# Replacing side chains in a minibinder against an SCP2 domain-containing protein

The target is the SCP2 domain-containing protein from *Neobacillus massiliamazoniensis*.

Target sequence: MDEAVQTFINELKGREDLLQLVTNTEFQLSFFCGNQIFRMAFQNGDVFLLYEEDELLMNNKISGKQKELEELLEGKETLRSLMRKKQLMVSAPFRTILLLESIFYLTKASGSLREII

Starting binder sequence: SLMGAAIANPALLLRVVDKMNERGFTSMEKQSKAVDAIMKKFRELVKQLDPDIVQRGIEELANNEEILDKFVSKIVNPEGPVEFFEKFVRQFQ

Predicted complex (target, then binder):
């Protein structure tokens, strides 16, 4: 999990086209994987690790087993597909779910968002 | 994959949800159904038309507030948004 989270963050930081989607949003996301919690913040068109919960940011939560969370972070499965299969549990507004789904799925994709269509 | 193509314009889908929230359609179930219907229509049109024409239609819809408002206003009818988008995209042929 630690490696998958760090790899995702490092790759997303290089995706200026995707970071534009979070320019006007500020929230945190907590992954619950067994007894481990991994947190990241989306602020001011940037993404970074949090070591503690940020009381000023809206907290969104994704819970699941390591394998399914890694599949999400690696862009191998979409967030809503994993939710429908009940392999992940998500606590977030629907808009945030759509945003996260796009970011997780497209971070590993090459080229611009337009080229993926 | 078809799922990847369906996610490819998150800006439009996010704006649709924003417009639904502004109009008081805040149910996650209704928003999810609207997004799924829109994505299904995008996939259908890409099979029938030049993908570049469909992509242009999506970008024009995402970038034009008046057209987007008209599109979202049709969501109150089950078939309205789907028919509106199809006619909109076909004008670029």
């Amino acid at each position: 999990m630690d490696e998958a989270v760090q790899t995702f963050i490092n790759e997303l930081k290089g995706r200026e086209d995707l970071l534009q989607l979070v320019t006007n949003t500020e929230f945190q996301l907590s992954f619950f994987c067994g007894n481990q919690i991994f947190r990241m913040a989306f602020q001011n068109g940037d993404v970074f690790l949090l070591y503690e919960e940020d009381e000023l940011l809206m907290n969104n939560k994704i819970s699941g087993k390591q394998k399914e969370l890694e599949e999400l972070l690696e862009g191998k499965e979409t967030l809503r597909s994993l939710m429908r299969k009940k392999q992940l549990m998500v606590s977030a507004p629907f808009r945030t779910i759509l945003l996260l789904e796009s970011i997780f799925y497209l971070t590993k994709a090459s080229g611009s968002l337009r080229e993926i269509i | 994959s078809l799922m990847g193509a369906a996610i490819a314009n998150p800006a439009l889908l996010l704006r649709v949800v924003d417009k639904m929230n502004e109009r008081g359609f805040t149910s996650m179930e209704k928003q999810s159904k609207a997004v799924d219907a829109i994505m299904k229509k995008f996939r259908e049109l890409v099979k029938q038309l030049d993908p570049d024409i469909v992509q242009r239609g999506i970008e024009e819809l995402a970038n034009n507030e008046e057209i987007l408002d008209k599109f979202v206003s049709k969501i109150v009818n089950p078939e309205g948004p789907v028919e509106f988008f199809e006619k909109f995209v076909r004008q670029f042929q």

All structures and outcomes here express a computed view of the interface, and none comes from a laboratory measurement.

## Design 1: Asn9→Leu

With Asn9→Leu, the binder is predicted to bind far more tightly than the starting design. Asn9, in helix 1, only grazes target Ile117, and leucine has no steady partner, so direct contact does not explain the gain.

The binder does shift its position. Its Leu2 now meets target Leu113, its Met3 meets target Ala109, and its Ile7 leaves target Ser102, Tyr105 and Leu106 while gaining Asp17. Trading a polar amide for a hydrophobic, helix-friendly side chain may favor this arrangement. Leu9 is carried forward.

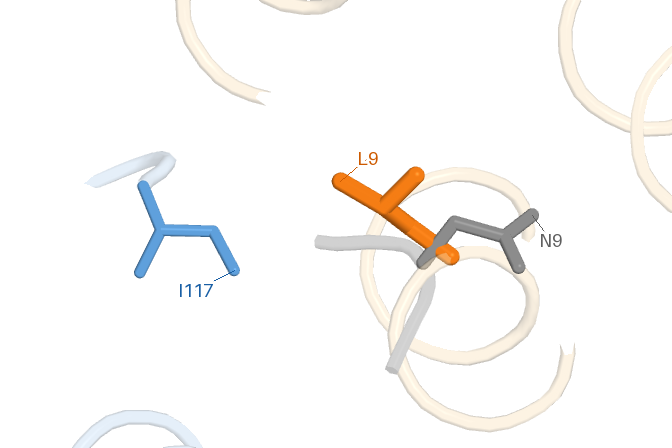
Asn9→Leu beside target Ile117, with the old side chain in gray, the new one in orange and the target in blue. These views use one predicted model apiece and draw its polar contacts as dashes; some don't hold up in repeat predictions, and the text doesn't count them.

## Design 2: Leu14→Ala/Gln31→Leu/Val35→Thr

Adding Leu14→Ala/Gln31→Leu/Val35→Thr gives a design predicted to bind more tightly than Design 1. In helix 1, the smaller Ala14 keeps target Arg95 and Leu99 but gives up Leu98. In helix 2, Leu31 rests against target Phe94 as glutamine did, while Thr35 keeps target Leu98 and loses Phe94. Binder Leu2 also gains target Arg114, and binder Met3 and Ala6 reach target Leu106.

Leucine may suit the aromatic ring better than glutamine, and alanine may let helix 1 settle closer, but these effects cannot be separated here. All three replacements stay, making this the best design so far.

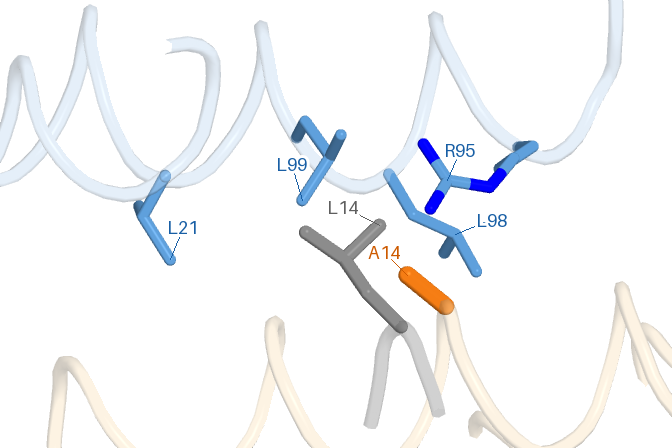
Leu14→Ala among target Leu21, Arg95, Leu98 and Leu99.

## Design 3: Gln55→Lys

The Gln55→Lys design is predicted to bind far more weakly than the best design so far. This helix 3 position touched target Ile117 in the starting design, but now neither glutamine nor lysine has a steady partner. The contacts leave the loss unexplained, and Gln55 stays.

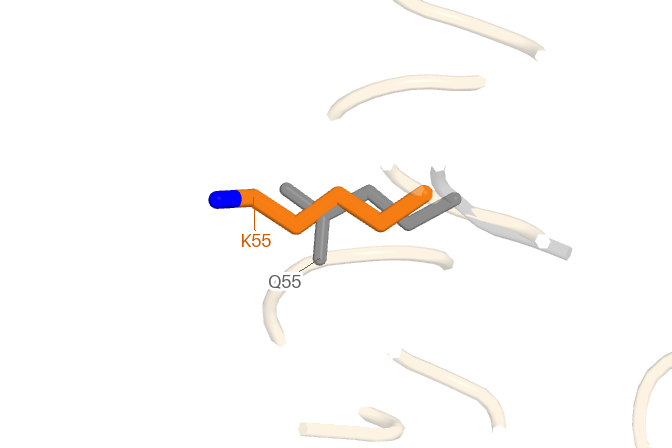
Gln55→Lys, with no target residue near enough to be drawn.

## Design 4: Thr35→Met/Arg43→Met/Pro51→Thr

Together, Thr35→Met/Arg43→Met/Pro51→Thr make predicted binding much weaker. Met35 adds target Phe94 to its contact with Leu98, and Met43 lies against target Ile117 as arginine did. In helix 3, Thr51 loses proline's faint touch on target Arg114.

So little is lost that the contacts offer no clear cause. Removing a charge or a backbone-restraining proline could matter, as could the extra bulk at position 35. None of the replacements is kept.

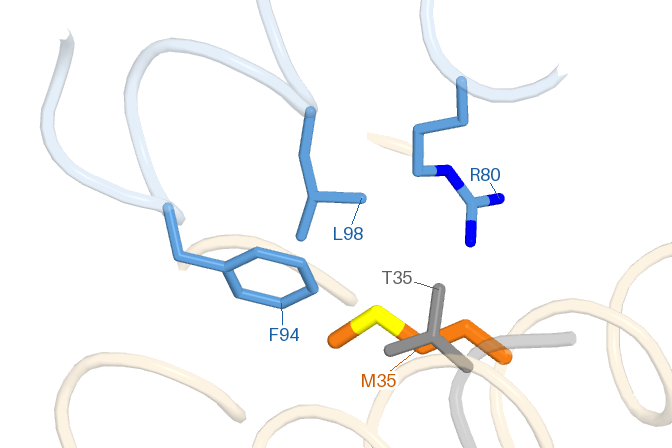
Thr35→Met near target Arg80, Phe94 and Leu98.

## Design 5: Ala14→Pro/Val17→Thr/Arg43→Gln

A binder carrying Ala14→Pro/Val17→Thr/Arg43→Gln is predicted to bind far more weakly and is set aside. Pro14 loses target Leu99 and only brushes Arg95, while Thr17 keeps target Arg95 but loses Phe94. Gln43 touches target Ile116 as well as Ile117, and binder Ala6 comes away from target Leu106.

Proline cannot donate a backbone hydrogen bond, so a distorted helix 1 is a plausible cause, although the other replacements may contribute.

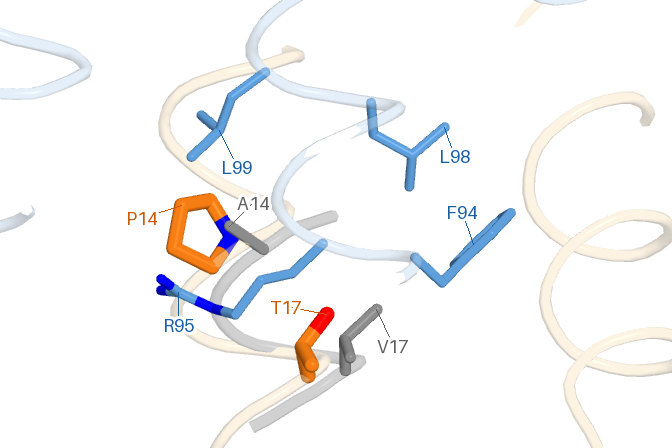
Val17→Thr and Ala14→Pro with target Phe94, Arg95, Leu98 and Leu99.

## Design 6: Val17→Asp/Leu31→Met/Met39→Gln

Val17→Asp/Leu31→Met/Met39→Gln leaves predicted binding about the same. Asp17 retains target Phe94 and Arg95 and adds a hydrogen bond to the Arg95 backbone. Met31 still covers target Phe94, and Gln39 stays at the fringe of target Arg80 and Glu101, losing a faint touch on Leu98. Target Arg80 gains a hydrogen bond to the backbone of binder Ser32 and a contact with binder Thr35.

The new polar interactions may only repay the cost of taking those groups out of water. The best design so far is unchanged.

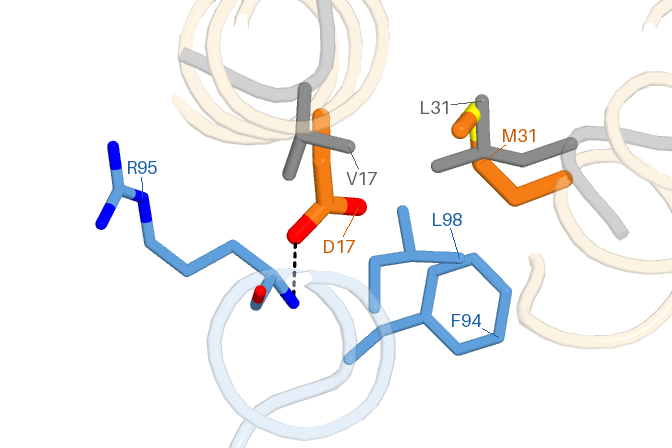
Val17→Asp and Leu31→Met around target Phe94, Arg95 and Leu98.

## Design 7: Leu2→Ala/Ser32→Tyr/Asp36→Glu

With Leu2→Ala/Ser32→Tyr/Asp36→Glu, the design is predicted to bind more weakly. Leu2 spans target Leu113, Arg114 and Ile117, whereas alanine reaches only Leu113. Tyr32 lies against target Arg80 and Phe94 but lacks serine's hydrogen bond to Arg80. Glu36 keeps the salt bridge to target Arg84 and loses the one to Arg80, which now hydrogen-bonds to binder Thr35.

Reduced hydrophobic contact and poorer charge pairing could each play a part. All three replacements are dropped.

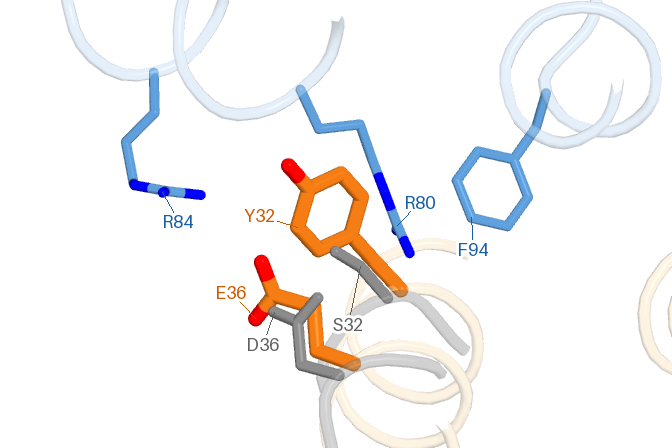
Ser32→Tyr and Asp36→Glu with target Arg80, Arg84 and Phe94.

## Design 8: Thr35→Val

The reversal Thr35→Val is predicted to bind about as tightly as the best design so far. Valine, similar in shape to threonine, keeps target Leu98 and regains Phe94. The hydroxyl therefore seems dispensable, which suggests that the gain in Design 2 comes from Ala14, Leu31 or both. Thr35 remains in place.

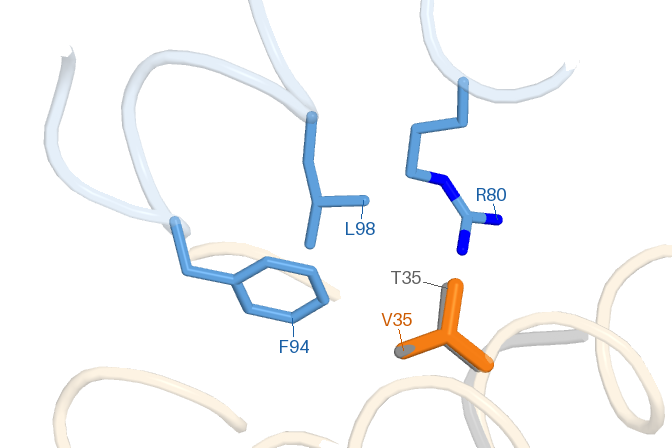
Thr35→Val beside target Arg80, Phe94 and Leu98.

## Design 9: Val46→Arg

Predicted binding is far weaker after Val46→Arg. Valine, in helix 2, hydrogen-bonds through its backbone to target Arg114, while the new arginine finds no steady partner. Binder Leu2 also loses target Leu113 and Ile117, and binder Met3 loses target Leu106.

A long, positive side chain near target Arg114 may repel or crowd this end of the target, disturbing its contacts with helix 1. Val46 is retained.

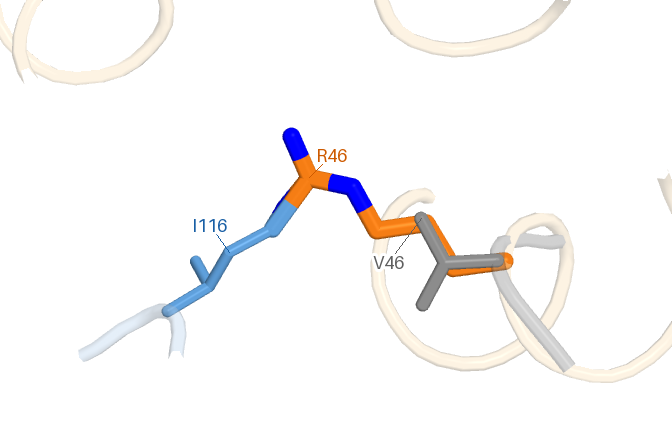
Val46→Arg near target Ile116, with the old binder superimposed on the new pose.

## Design 10: Ile7→Tyr/Val17→Glu/Thr35→Glu

The combination Ile7→Tyr/Val17→Glu/Thr35→Glu is predicted to bind far more weakly and is discarded. Beforehand, Ile7 sits against target Asp17, Leu18 and Leu21, binder Val17 against target Phe94 and Arg95, and binder Thr35 against target Leu98.

The variant cannot be placed reliably on the target, so its contacts are unknown. A bulky ring at position 7 or new charges beside hydrophobic target residues might be responsible.

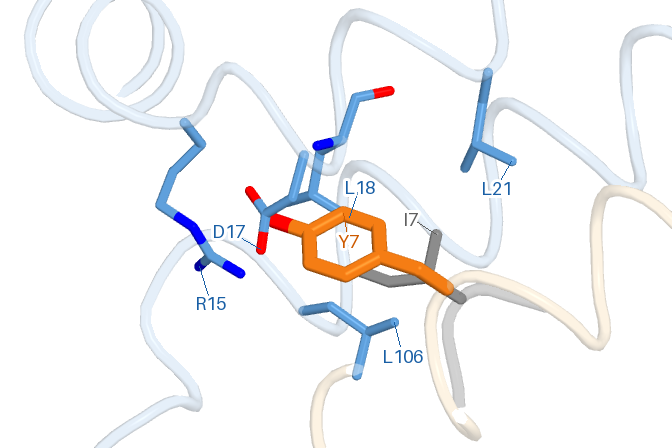
Ile7→Tyr overlaid on the earlier design's pose, with target Arg15, Asp17, Leu18, Leu21 and Leu106.

## Design 11: Leu13→Val/Ala14→Gln/Leu31→Phe

Leu13→Val/Ala14→Gln/Leu31→Phe sharply weakens predicted binding. In the best design so far, Leu13 skims target Leu98, Ala14 fits against target Arg95 and Leu99, and Leu31 meets target Phe94.

The new complex is too uncertain to interpret. Larger side chains at positions 14 and 31 could crowd the interface, and valine favors a helix less than leucine does. The replacements are not adopted.

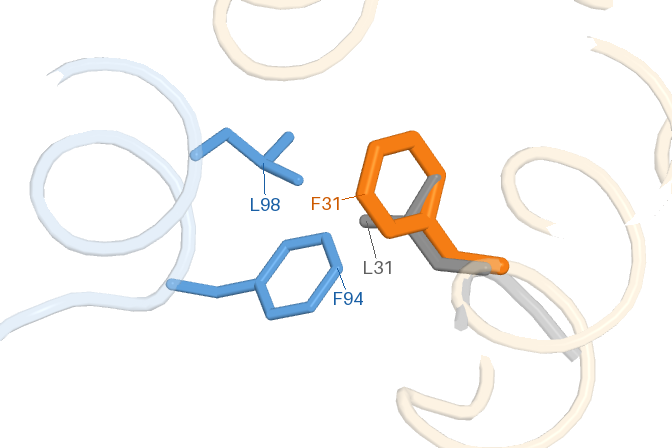
Leu31→Phe superimposed on the earlier design's pose, beside target Phe94 and Leu98.

## Design 12: Ser32→Gln

Ser32→Gln makes little difference to predicted binding. Glutamine preserves the contact with target Phe94 but gives up serine's hydrogen bond to target Arg80. That bond appears to be optional, so its loss alone is unlikely to explain Design 7. The binder keeps Ser32.

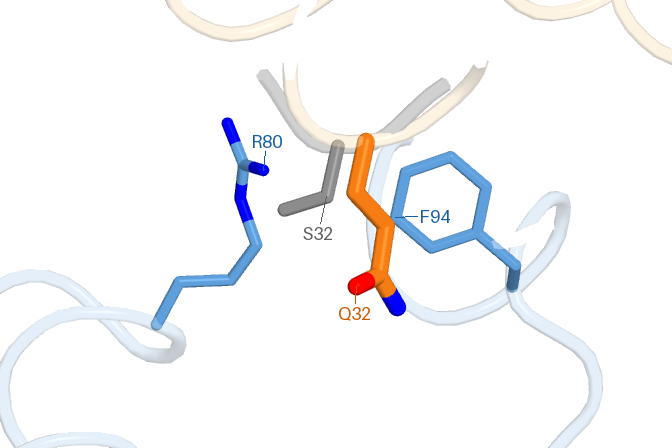
Ser32→Gln with target Arg80 and Phe94.

## Design 13: Met3→Val

After Met3→Val, the binder is predicted to bind far more weakly. Methionine stretches across target Leu106, Ala109 and Leu113, while valine touches only Leu113. Both are hydrophobic, so the difference probably lies in reach and shape: a short, branched side chain cannot follow this surface as a long, flexible one does. Met3 stays.

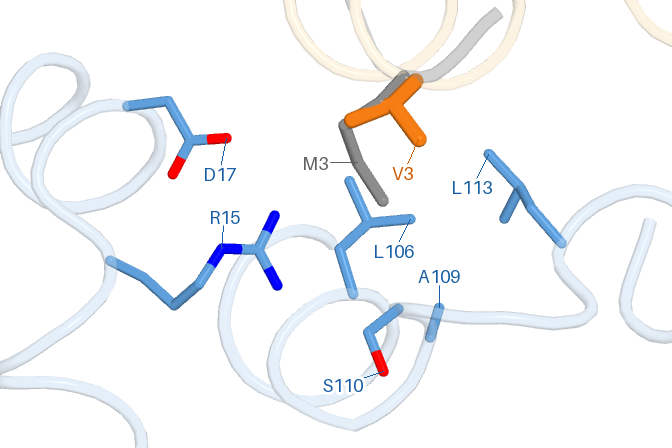
Met3→Val among target Arg15, Asp17, Leu106, Ala109, Ser110 and Leu113.

## Design 14: Ala6→Gly

Ala6→Gly yields a design predicted to bind much more weakly. Alanine's methyl group rests on target Leu106, which glycine hardly reaches. Glycine also makes the backbone more flexible, so the loss may reflect both poorer packing and a less stable helix 1. Ala6 is kept.

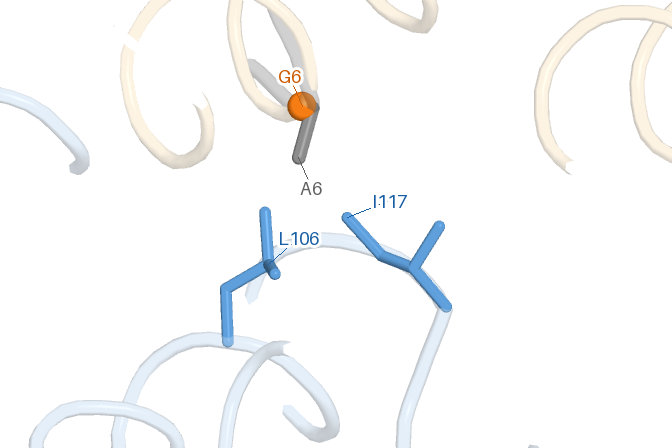
Ala6→Gly near target Leu106 and Ile117.

## Design 15: Val46→Leu

The Val46→Leu design is predicted to bind more weakly. Leucine gains a contact with target Ile117, but the backbone hydrogen bond to target Arg114 disappears. Arginine at this position also loses that bond, suggesting that larger side chains alter the local fit even without a charge. Valine remains.

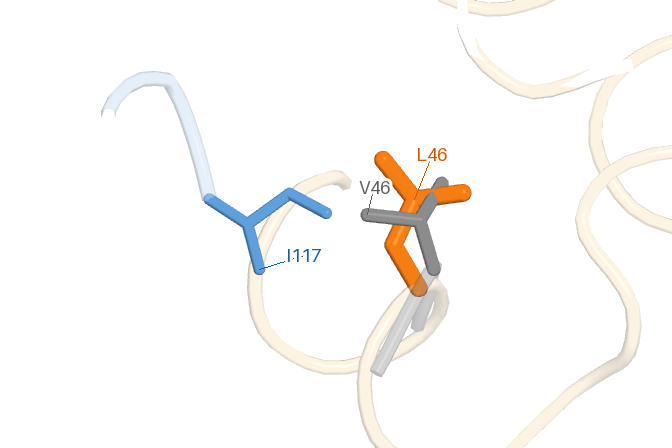
Val46→Leu beside target Ile117.

## Design 16: Ile7→Val/Leu13→Lys/Arg43→Tyr

With Ile7→Val/Leu13→Lys/Arg43→Tyr, predicted binding is far weaker, and the best design so far stands. No dependable arrangement emerges, so it is unclear what becomes of Ile7's contacts with target Asp17, Leu18 and Leu21, Leu13's light touch on target Leu98, or Arg43's contact with target Ile117. A lysine in place of a leucine could disrupt hydrophobic packing, but this design alone cannot single out a cause.

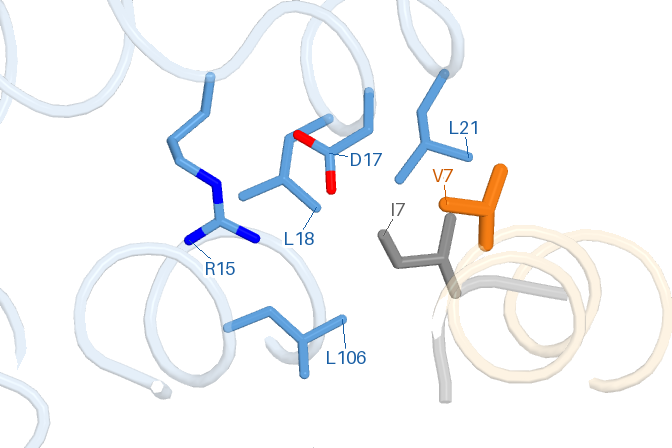
Ile7→Val overlaid on the earlier design's pose, with target Arg15, Asp17, Leu18, Leu21 and Leu106.

## Design 17: Ile7→Val

With Ile7→Val alone, the binder is predicted to bind about as tightly as the best design so far. Valine is one carbon smaller yet still reaches target Asp17, Leu18 and Leu21. This points to Lys13, Tyr43 or a combined effect as the source of the loss in Design 16. With no clear gain, Ile7 is retained.

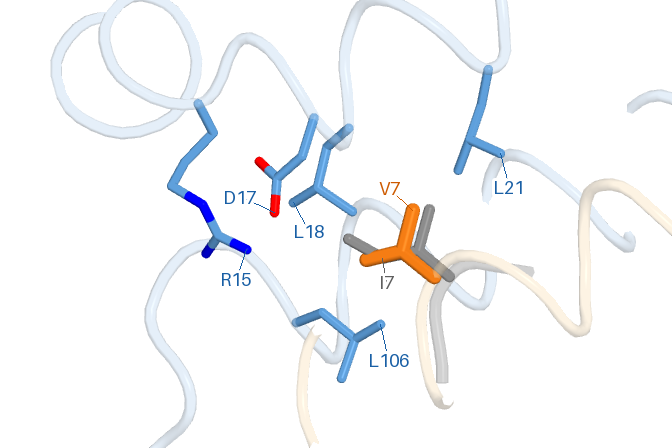
Ile7→Val among target Arg15, Asp17, Leu18, Leu21 and Leu106.

## The final design and what the target wants

The best design overall is Design 2, which carries Asn9→Leu/Leu14→Ala/Gln31→Leu/Val35→Thr. It is predicted to bind far more tightly than the starting binder, and its interface is modelled with confidence.

Final binder sequence: SLMGAAIALPALLARVVDKMNERGFTSMEKLSKATDAIMKKFRELVKQLDPDIVQRGIEELANNEEILDKFVSKIVNPEGPVEFFEKFVRQFQ

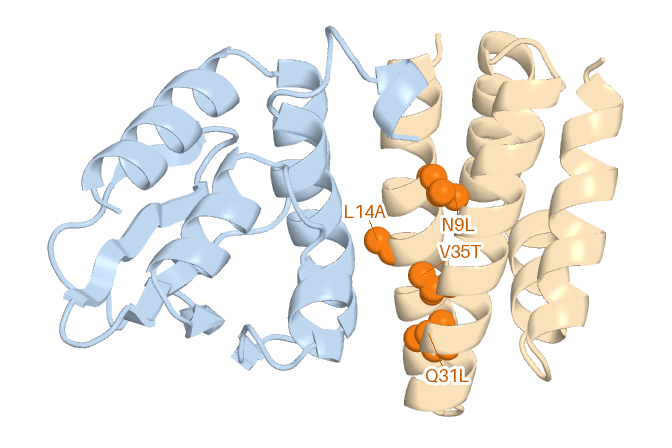
The whole final complex, with the target in pale blue, the binder in pale orange and side chains that differ from the start as orange spheres.

On binder helix 1, the predictions favor hydrophobic side chains of well-matched size. Leu2, the long Met3 and the small Ala6 cover the target surface from Leu106 to Ile117. Isoleucine or valine at position 7 meets target Leu18 and Leu21, with binder Pro10 alongside. Leucine is favored over asparagine at position 9, apparently through an indirect effect. Binder Ala14, Val17 and Asp18 gather around target Arg95, with Asp18 supplying a salt bridge.

On helix 2, the favored design sets Met28 and Leu31 against target Phe94, and either threonine or valine serves at position 35, against target Leu98. Binder Asp36 pairs with target Arg80 and Arg84, binder Arg43 lies on target Ile117, and a compact Val46 offers its backbone to target Arg114. Position 32 accepts serine or glutamine.

The predictions argue against shortening Met3, removing the methyl group of Ala6, enlarging Val46 or placing lysine at position 55. Proline or glutamine at position 14 and replacements of Leu2, Leu13 or Arg43 also look unfavorable, though they appear only in combinations. Overall, the predictions favor preserving the close hydrophobic fit of both helices over adding bulk or extra hydrogen bonds.